Reshaping a nanobody against a bacterial thioredoxin

The surface this nanobody covers on its target, a bacterial thioredoxin, takes in a helix, the loops around it and part of a nearby strand. It mixes hydrophobic side chains with polar groups and exposed backbone.

Target sequence: MSKSVMFFKSKSCPNCKQVEPVFNETIKHYKDNISATTVDITEDVQKAIDNGVMSVPTLIFFKDDIEVKRLTGVVPKDKIIQVIEGL

Starting nanobody: QVQLQESGGGLVQAGGSLRLSCAASGRTSSINMMGWFRQAPGKEREFVAAISLSSGSTYDADSVKGRFAISRDNAKNTVYLQMNSLKPEDTAVYYCAATRFDGGEKEPPLVPYWGQGTQVTVSS

A model of the two together, with the target as the first chain:
Amino acid sequence: MSKSVMFFKSKSCPNCKQVEPVFNETIKHYKDNISATTVDITEDVQKAIDNGVMSVPTLIFFKDDIEVKRLTGVVPKDKIIQVIEGL
Amino acid sequence: QVQLQESGGGLVQAGGSLRLSCAASGRTSSINMMGWFRQAPGKEREFVAAISLSSGSTYDADSVKGRFAISRDNAKNTVYLQMNSLKPEDTAVYYCAATRFDGGEKEPPLVPYWGQGTQVTVSS
Repeated sequence: MSKSVMFFKSKSCPNCKQVEPVFNETIKHYKDNISATTVDITEDVQKAIDNGVMSVPTLIFFKDDIEVKRLTGVVPKDKIIQVIEGL
Repeated sequence: QVQLQESGGGLVQAGGSLRLSCAASGRTSSINMMGWFRQAPGKEREFVAAISLSSGSTYDADSVKGRFAISRDNAKNTVYLQMNSLKPEDTAVYYCAATRFDGGEKEPPLVPYWGQGTQVTVSS
């Protein structure tokens, strides 16, 4: 039972700057239960394409390497927690 | 530099089907991904489906998996969203989106090109 999340961002993304600290803080509380990967789409365009990412920020949540949820745009901390808790 | 024109929205009964189209024009060589997002009143815009224009790979949100299918017509620079088994929860404005990821910071923050949207209303 593996749980993971990918956080897609870019360098010049104002909404990413709002979400990134919230995401990082939230993930620290769950670091023994969920692994996190941050993807800068300006450095790894192919990973964004392979995951159907059309905008940033985007969070994609996986259970046993299967995508189960994605959140786009500015999302509040309690929404991120809600998704993690339901994995 | 890219214009997106949606069509095919309308009113449909629950259980019915609609097919949305999105034609891209302008500098279409500057895009390699197209897709659909939707926004219901009082909700955030959410991802529906996307297709890579280079590989043809498709990606669907869990809420529409098995009911909606995205496809493309390369000759017409057009993507389609076939929506089957429609539910009242699918009622929303559907927006076509297109983007290009080209590495570095040649572009502003990743913001897709957007169409104007087309209304889909599913009556119970």

Numbering runs sequentially along each chain, with no antibody scheme. Every structure here, and every gain, loss or tie, is a computed estimate rather than a measurement.

At the outset, binder residues M33, F37, A50 and T99 surround target M54. Binder Y59 hydrogen-bonds to the backbone of target I49 and D50, while F101 in CDR3 rests against target I41, V45 and A48. Each candidate carries substitutions in the nanobody and is compared with the running best, initially this starting design.

Q: What does P109D do in CDR3?

A: The candidate is about as likely to bind, by the model. Proline lies against target S12 and C13, whereas aspartate only grazes S10, S12 and I41. Binder L110 picks up target M54, but the starting design remains the running best.

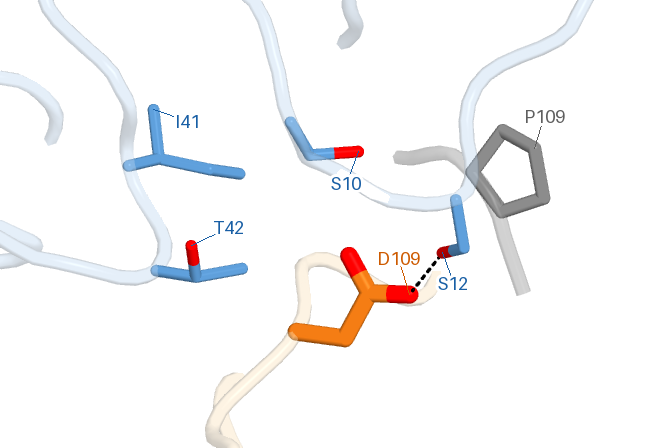
P109D near target S10, S12, I41 and T42, with the old side chain gray, the new one orange and target residues blue. Throughout, dashed lines are the polar contacts of just the one model drawn; the description keeps to bonds found in a majority of the models.

Q: How does P112E, further along CDR3, fare?

A: Predicted binding is essentially unchanged. Proline touches target S55, while glutamate finds no lasting partner. Elsewhere, binder Y59 reaches target R70 and binder D62 forms a salt bridge with target K69, which may offset the loss. The substitution is not kept.

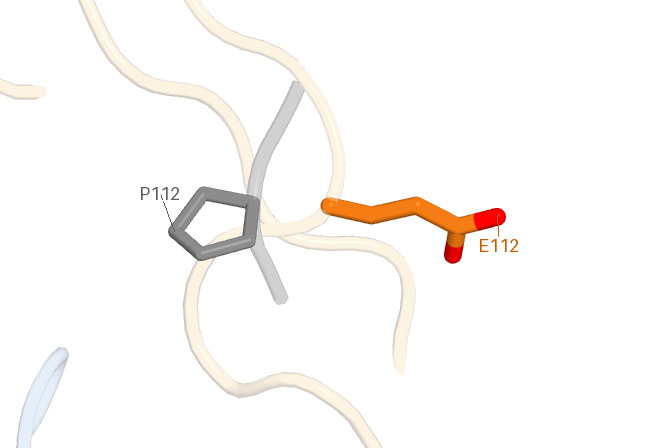
P112E, with no target residue close enough to draw.

Q: What about a small polar side chain, P109S?

A: This is an equally good predicted binder, or nearly so, and is set aside. Serine gives up proline's contacts with target S12 and C13 without replacing them, suggesting that they contribute little.

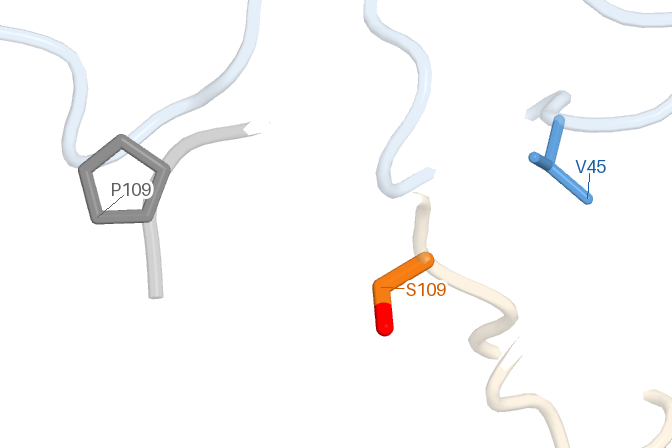
P109S, shown with target V45.

Q: What happens with T99Y, near the start of CDR3?

A: The candidate is a poorer predicted binder and is dropped. Threonine sits against target M54, but with tyrosine the model cannot place the nanobody reliably. A large ring may overcrowd the space around the methionine.

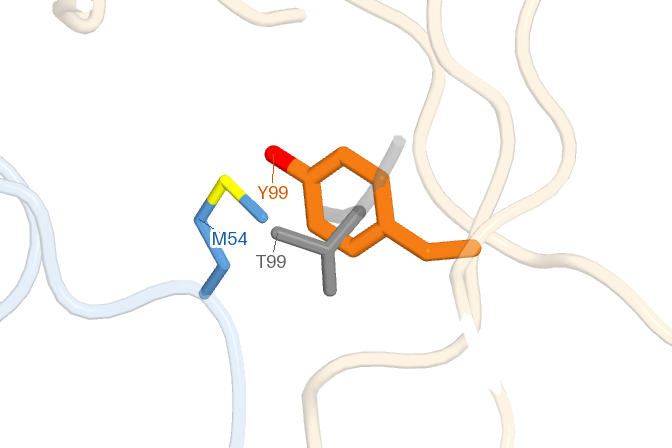
T99Y beside target M54.

Q: And T99N at the same position?

A: The model finds it about as likely to bind as the running best, which stays. Asparagine trades threonine's packing for a hydrogen bond to the backbone of target M54, and binder F101, E107 and P108 gain contacts with target M54, S10 and I41, respectively. A compact polar residue seems to fit here.

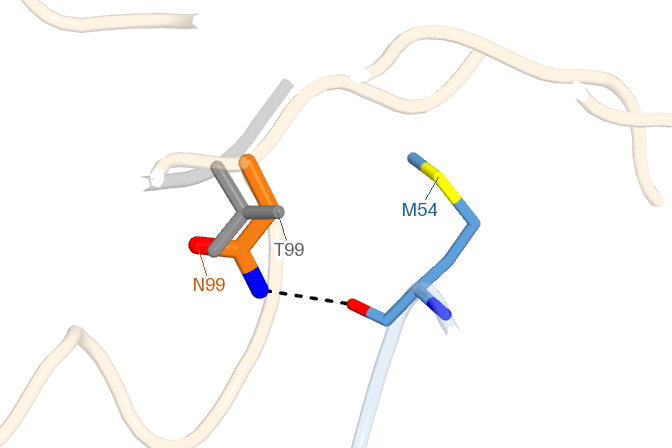
T99N beside target M54.

Q: How do G104D, E105P and P109W work together in CDR3?

A: They make the nanobody less likely to bind, by the model, and are discarded. Of the original residues, only P109 consistently touches the target, at S12 and C13. The candidate has no dependable pose. Losing a glycine and moving a proline could reshape the loop, but no single substitution can be blamed.

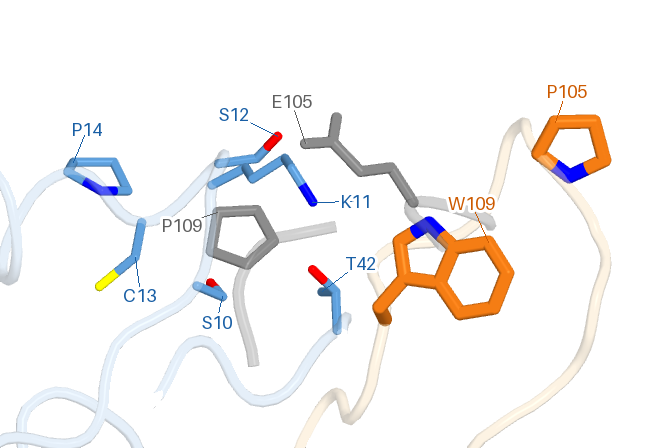
P109W and E105P laid onto the earlier design's pose, near target S10, K11, S12, C13, P14 and T42.

Q: What does a positive charge do, with P109K?

A: Predicted binding holds level, and the running best stands. Lysine makes none of proline's contacts with target S12 and C13, and binder M33 slips off target I49. Position 109 appears to accept either charge.

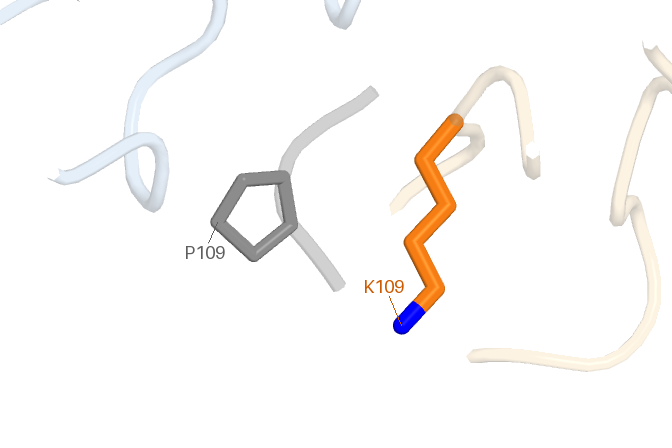
P109K, with no target residue within drawing distance.

Q: What comes of combining M34F in CDR1 with F101Y and G104W in CDR3?

A: The result is a comparable predicted binder and is not carried forward. Position 34 only brushes target M54, before and after. Y101 keeps target V45 and A48, exchanges I41 for I49 and hydrogen-bonds to the backbone of V53. W104 reaches target T42, where glycine had no partner, and binder L110 meets target M54. Added contacts do not necessarily add up to a gain.

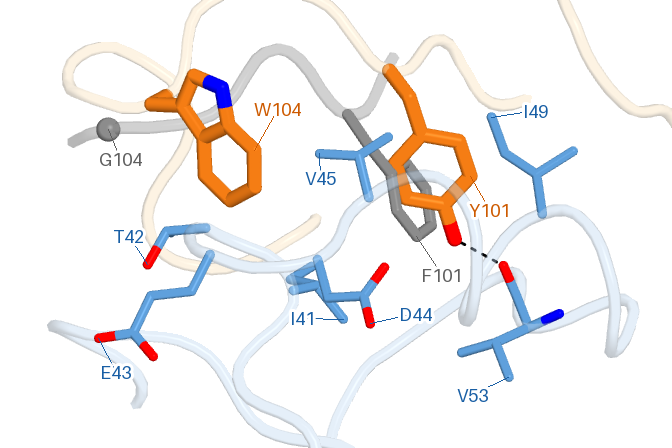
F101Y and G104W among target I41, T42, E43, D44, V45, I49 and V53.

Q: How does the CDR3 trio D102N, G103H and P108R fare?

A: It is a better predicted binder and becomes the running best. Histidine settles against target V45, which glycine scarcely reached. Positions 102 and 108 stay off the target, while binder K106 gains target T42 and L110 gains M54. Covering the valine may help, as may a more positive loop near the target's acidic residues, but the three substitutions cannot be credited separately.

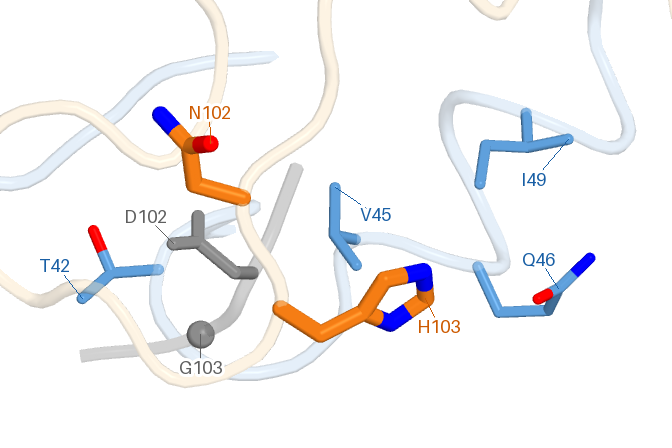
G103H and D102N near target T42, V45, Q46 and I49.

Q: What does M33L do in CDR1?

A: By the model, the candidate is more likely to bind, and it takes over as the running best. Methionine touches target I49, G52 and M54; leucine touches G52, V53 and M54. Binder F101 also comes to rest on target A48. The shorter, branched side chain probably fits this loop more snugly while staying hydrophobic.

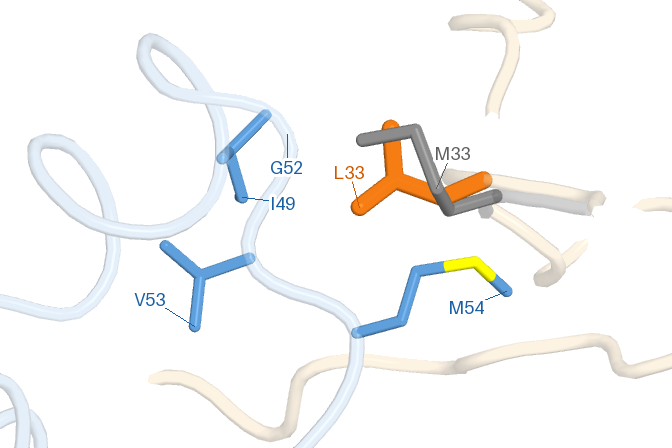
M33L with target I49, G52, V53 and M54.

Q: What is the effect of R100P in CDR3?

A: The nanobody becomes a far poorer predicted binder, so arginine stays. Neither residue holds a contact with the target. Yet binder F101 loses target A48, H103 loses V45, and E107 loses its hydrogen bond to S12, although binder N32 gains target I49. Proline restricts the backbone and has no amide hydrogen, so it may distort the loop that presents these residues.

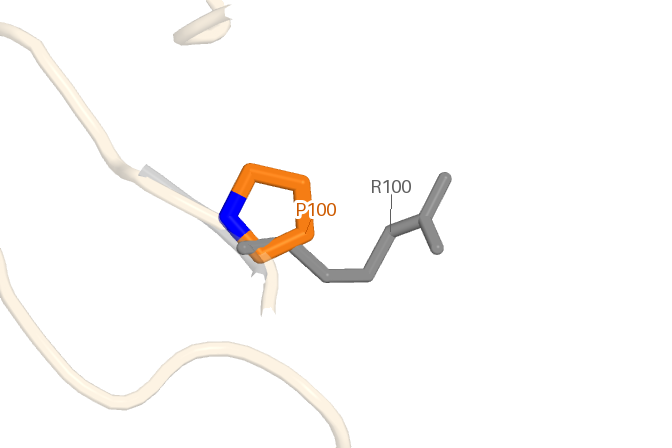
R100P, with no target residue near enough to appear.

Q: How about N32L in CDR1?

A: It leaves the candidate no more or less likely to bind, by the model, and is not adopted. Leucine makes a real hydrophobic contact with target I49, which asparagine only skims. However, binder F101 loses target A48, and the two effects may cancel.

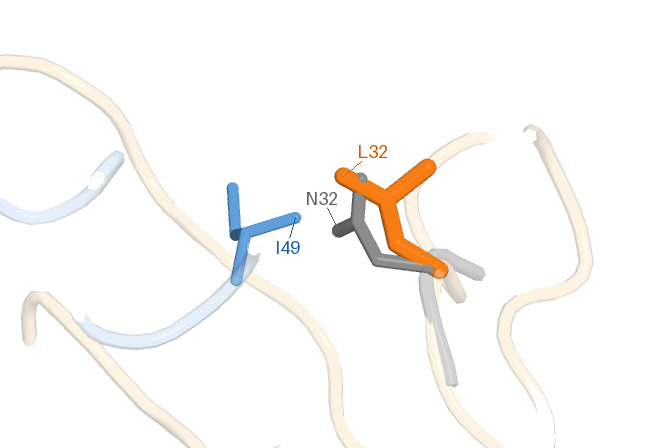
N32L beside target I49.

Q: What happens when Y59F in CDR2 joins T99L and F101L in CDR3?

A: This candidate is much less likely to bind, by the model, and is dropped. F59 still touches target N51 and G52 but lacks the hydroxyl to bond with the backbone of D50. L99 stays against target M54 but loses the backbone hydrogen bond that threonine makes in the running best. L101 keeps target V45 and I49 but not A48.

Binder H103, E107 and P109 also lose contacts, while N32 gains target I49. The missing backbone bonds are a plausible cause, though the substitutions' separate effects are unknown.

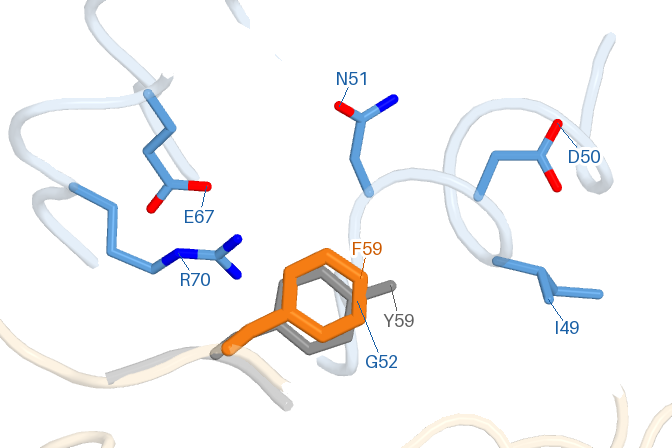
Y59F among target I49, D50, N51, G52, E67 and R70.

Q: What does G35D do at the end of CDR1?

A: It gives a much poorer predicted binder, and glycine is retained. G35 lies just within reach of target M54; with aspartate, the model settles on no trustworthy arrangement. The likely problem is added bulk and charge in the hydrophobic space that receives the methionine.

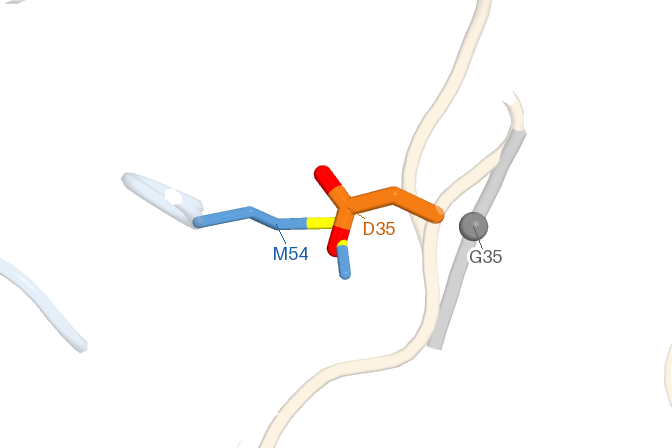
G35D laid onto the earlier design's pose, next to target M54.

Q: How does Y59T fare on its own?

A: The model makes it far less likely to bind, and it is set aside. Tyrosine bonds to the backbone of target D50 and covers N51 and G52, whereas threonine only grazes I49 and D50. The nanobody shifts, with L33 losing target G52, A50 losing M54 and E107 losing its bond to S12. Threonine has a hydroxyl but apparently lacks the ring's reach and surface.

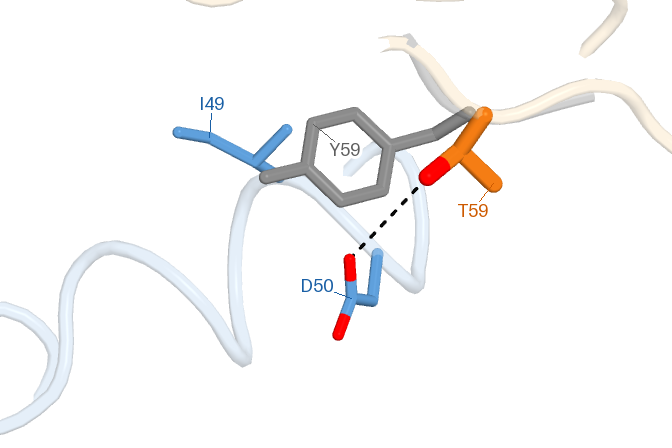
Y59T near target I49 and D50, with the old binder laid onto the new pose.

Q: And Y59E?

A: It is a far poorer predicted binder and is not kept. Tyrosine's contacts with target D50, N51 and G52 give way to a pose too uncertain to interpret. Glutamate has no ring, and its carboxylate cannot donate a hydrogen bond to a backbone carbonyl. Repulsion from target D50 may add to the trouble.

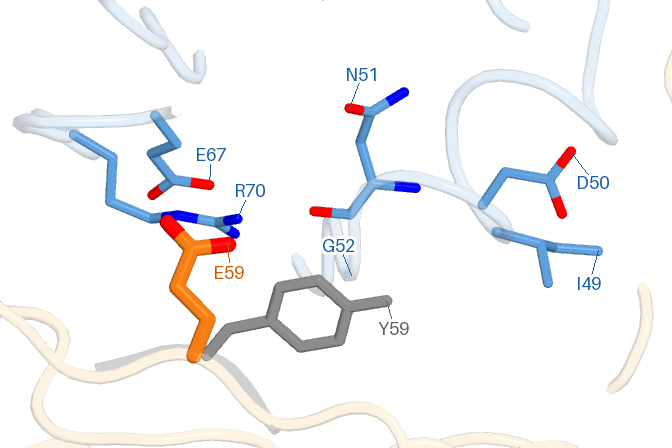
Y59E laid onto the earlier design's pose, among target I49, D50, N51, G52, E67 and R70.

Q: What does P112L do in CDR3?

A: The candidate is a better predicted binder and becomes the running best. In this background proline has no persistent target contact, and leucine only lightly touches target M54 and S55. Meanwhile binder P109 loses target T42 and L110 loses M54, so the contacts do not explain the gain. Since glutamate brought no benefit earlier, hydrophobic character may matter here.

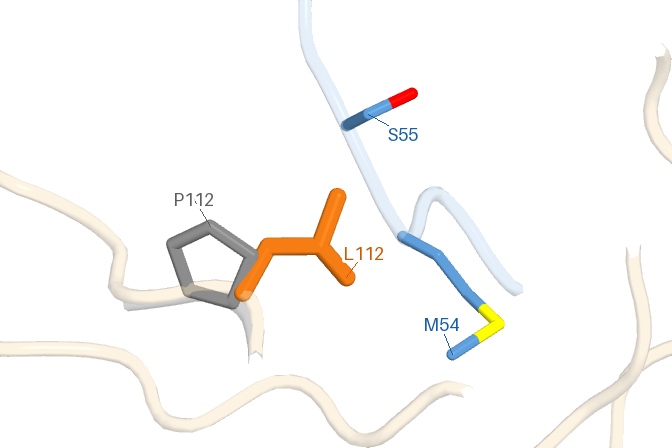
P112L near target M54 and S55.

Q: How does P109D behave in this changed CDR3?

A: It is again about as likely to bind, by the model, and proline stays. P109 now lies against target S10 and I41, while aspartate hydrogen-bonds to S10 and S12. Binder F101 gains target I41 and R108 gains T42, but E107 loses its bond to target S12. One acidic side chain seems simply to take over from another.

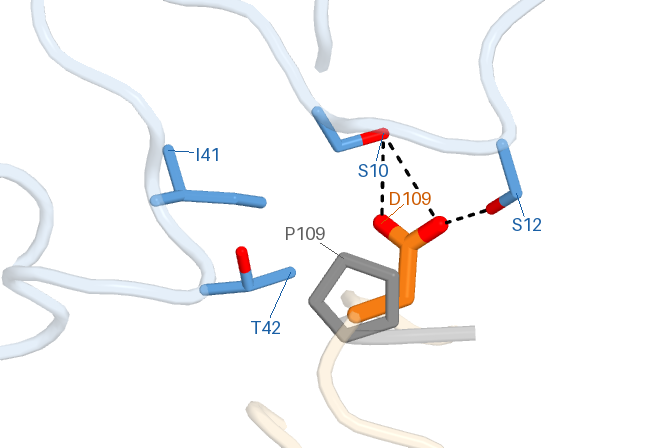
P109D near target S10, S12, I41 and T42.

The overall best design carries M33L, D102N, G103H, P108R and P112L. It is a far better predicted binder than the start, and its interface is modelled with confidence.

Final nanobody: QVQLQESGGGLVQAGGSLRLSCAASGRTSSINLMGWFRQAPGKEREFVAAISLSSGSTYDADSVKGRFAISRDNAKNTVYLQMNSLKPEDTAVYYCAATRFNHGEKERPLVLYWGQGTQVTVSS

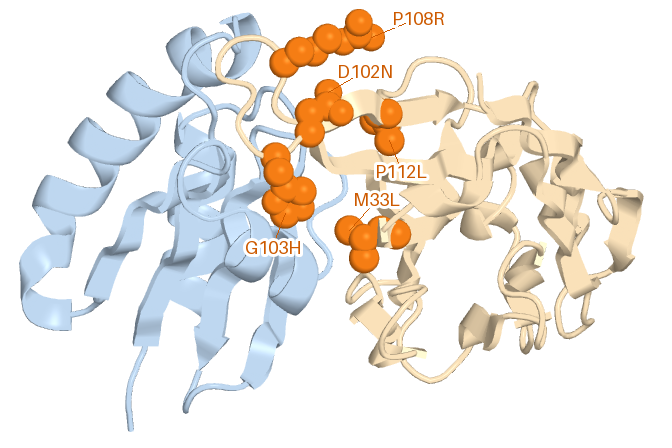
The final complex, with the target pale blue, the binder pale orange and the side chains that differ from the start as orange spheres.

What does this target want from a binder? The predictions favor an uncharged, largely hydrophobic cradle for target M54, formed by binder L33, F37, A50 and T99. Leucine outdoes methionine at 33, position 35 is best left as glycine, and 99 suits a compact polar residue that can bond to the target's backbone. They also favor tyrosine at binder 59, with its ring against target N51 and G52 and its hydrogen bond to the backbone of D50.

Along the target's helix, the favored design lays an aromatic ring at binder 101 over V45, A48 and I49, with H103, which arrived together with N102 and R108, also against V45. Leucine is preferred at 112. Around the rim, binder F47 meets target R70, D62 pairs with K69, K106 meets T42, E107 bonds to S12, and L110 touches I41 and S55, though these are not tested individually. Position 109 tolerates several polar or charged residues without benefit.

The predictions argue against a bulky ring at 99, aspartate at 35, replacing the tyrosine at 59, and proline at 100, where a residue that makes no steady contact of its own appears to support the neighbors that do.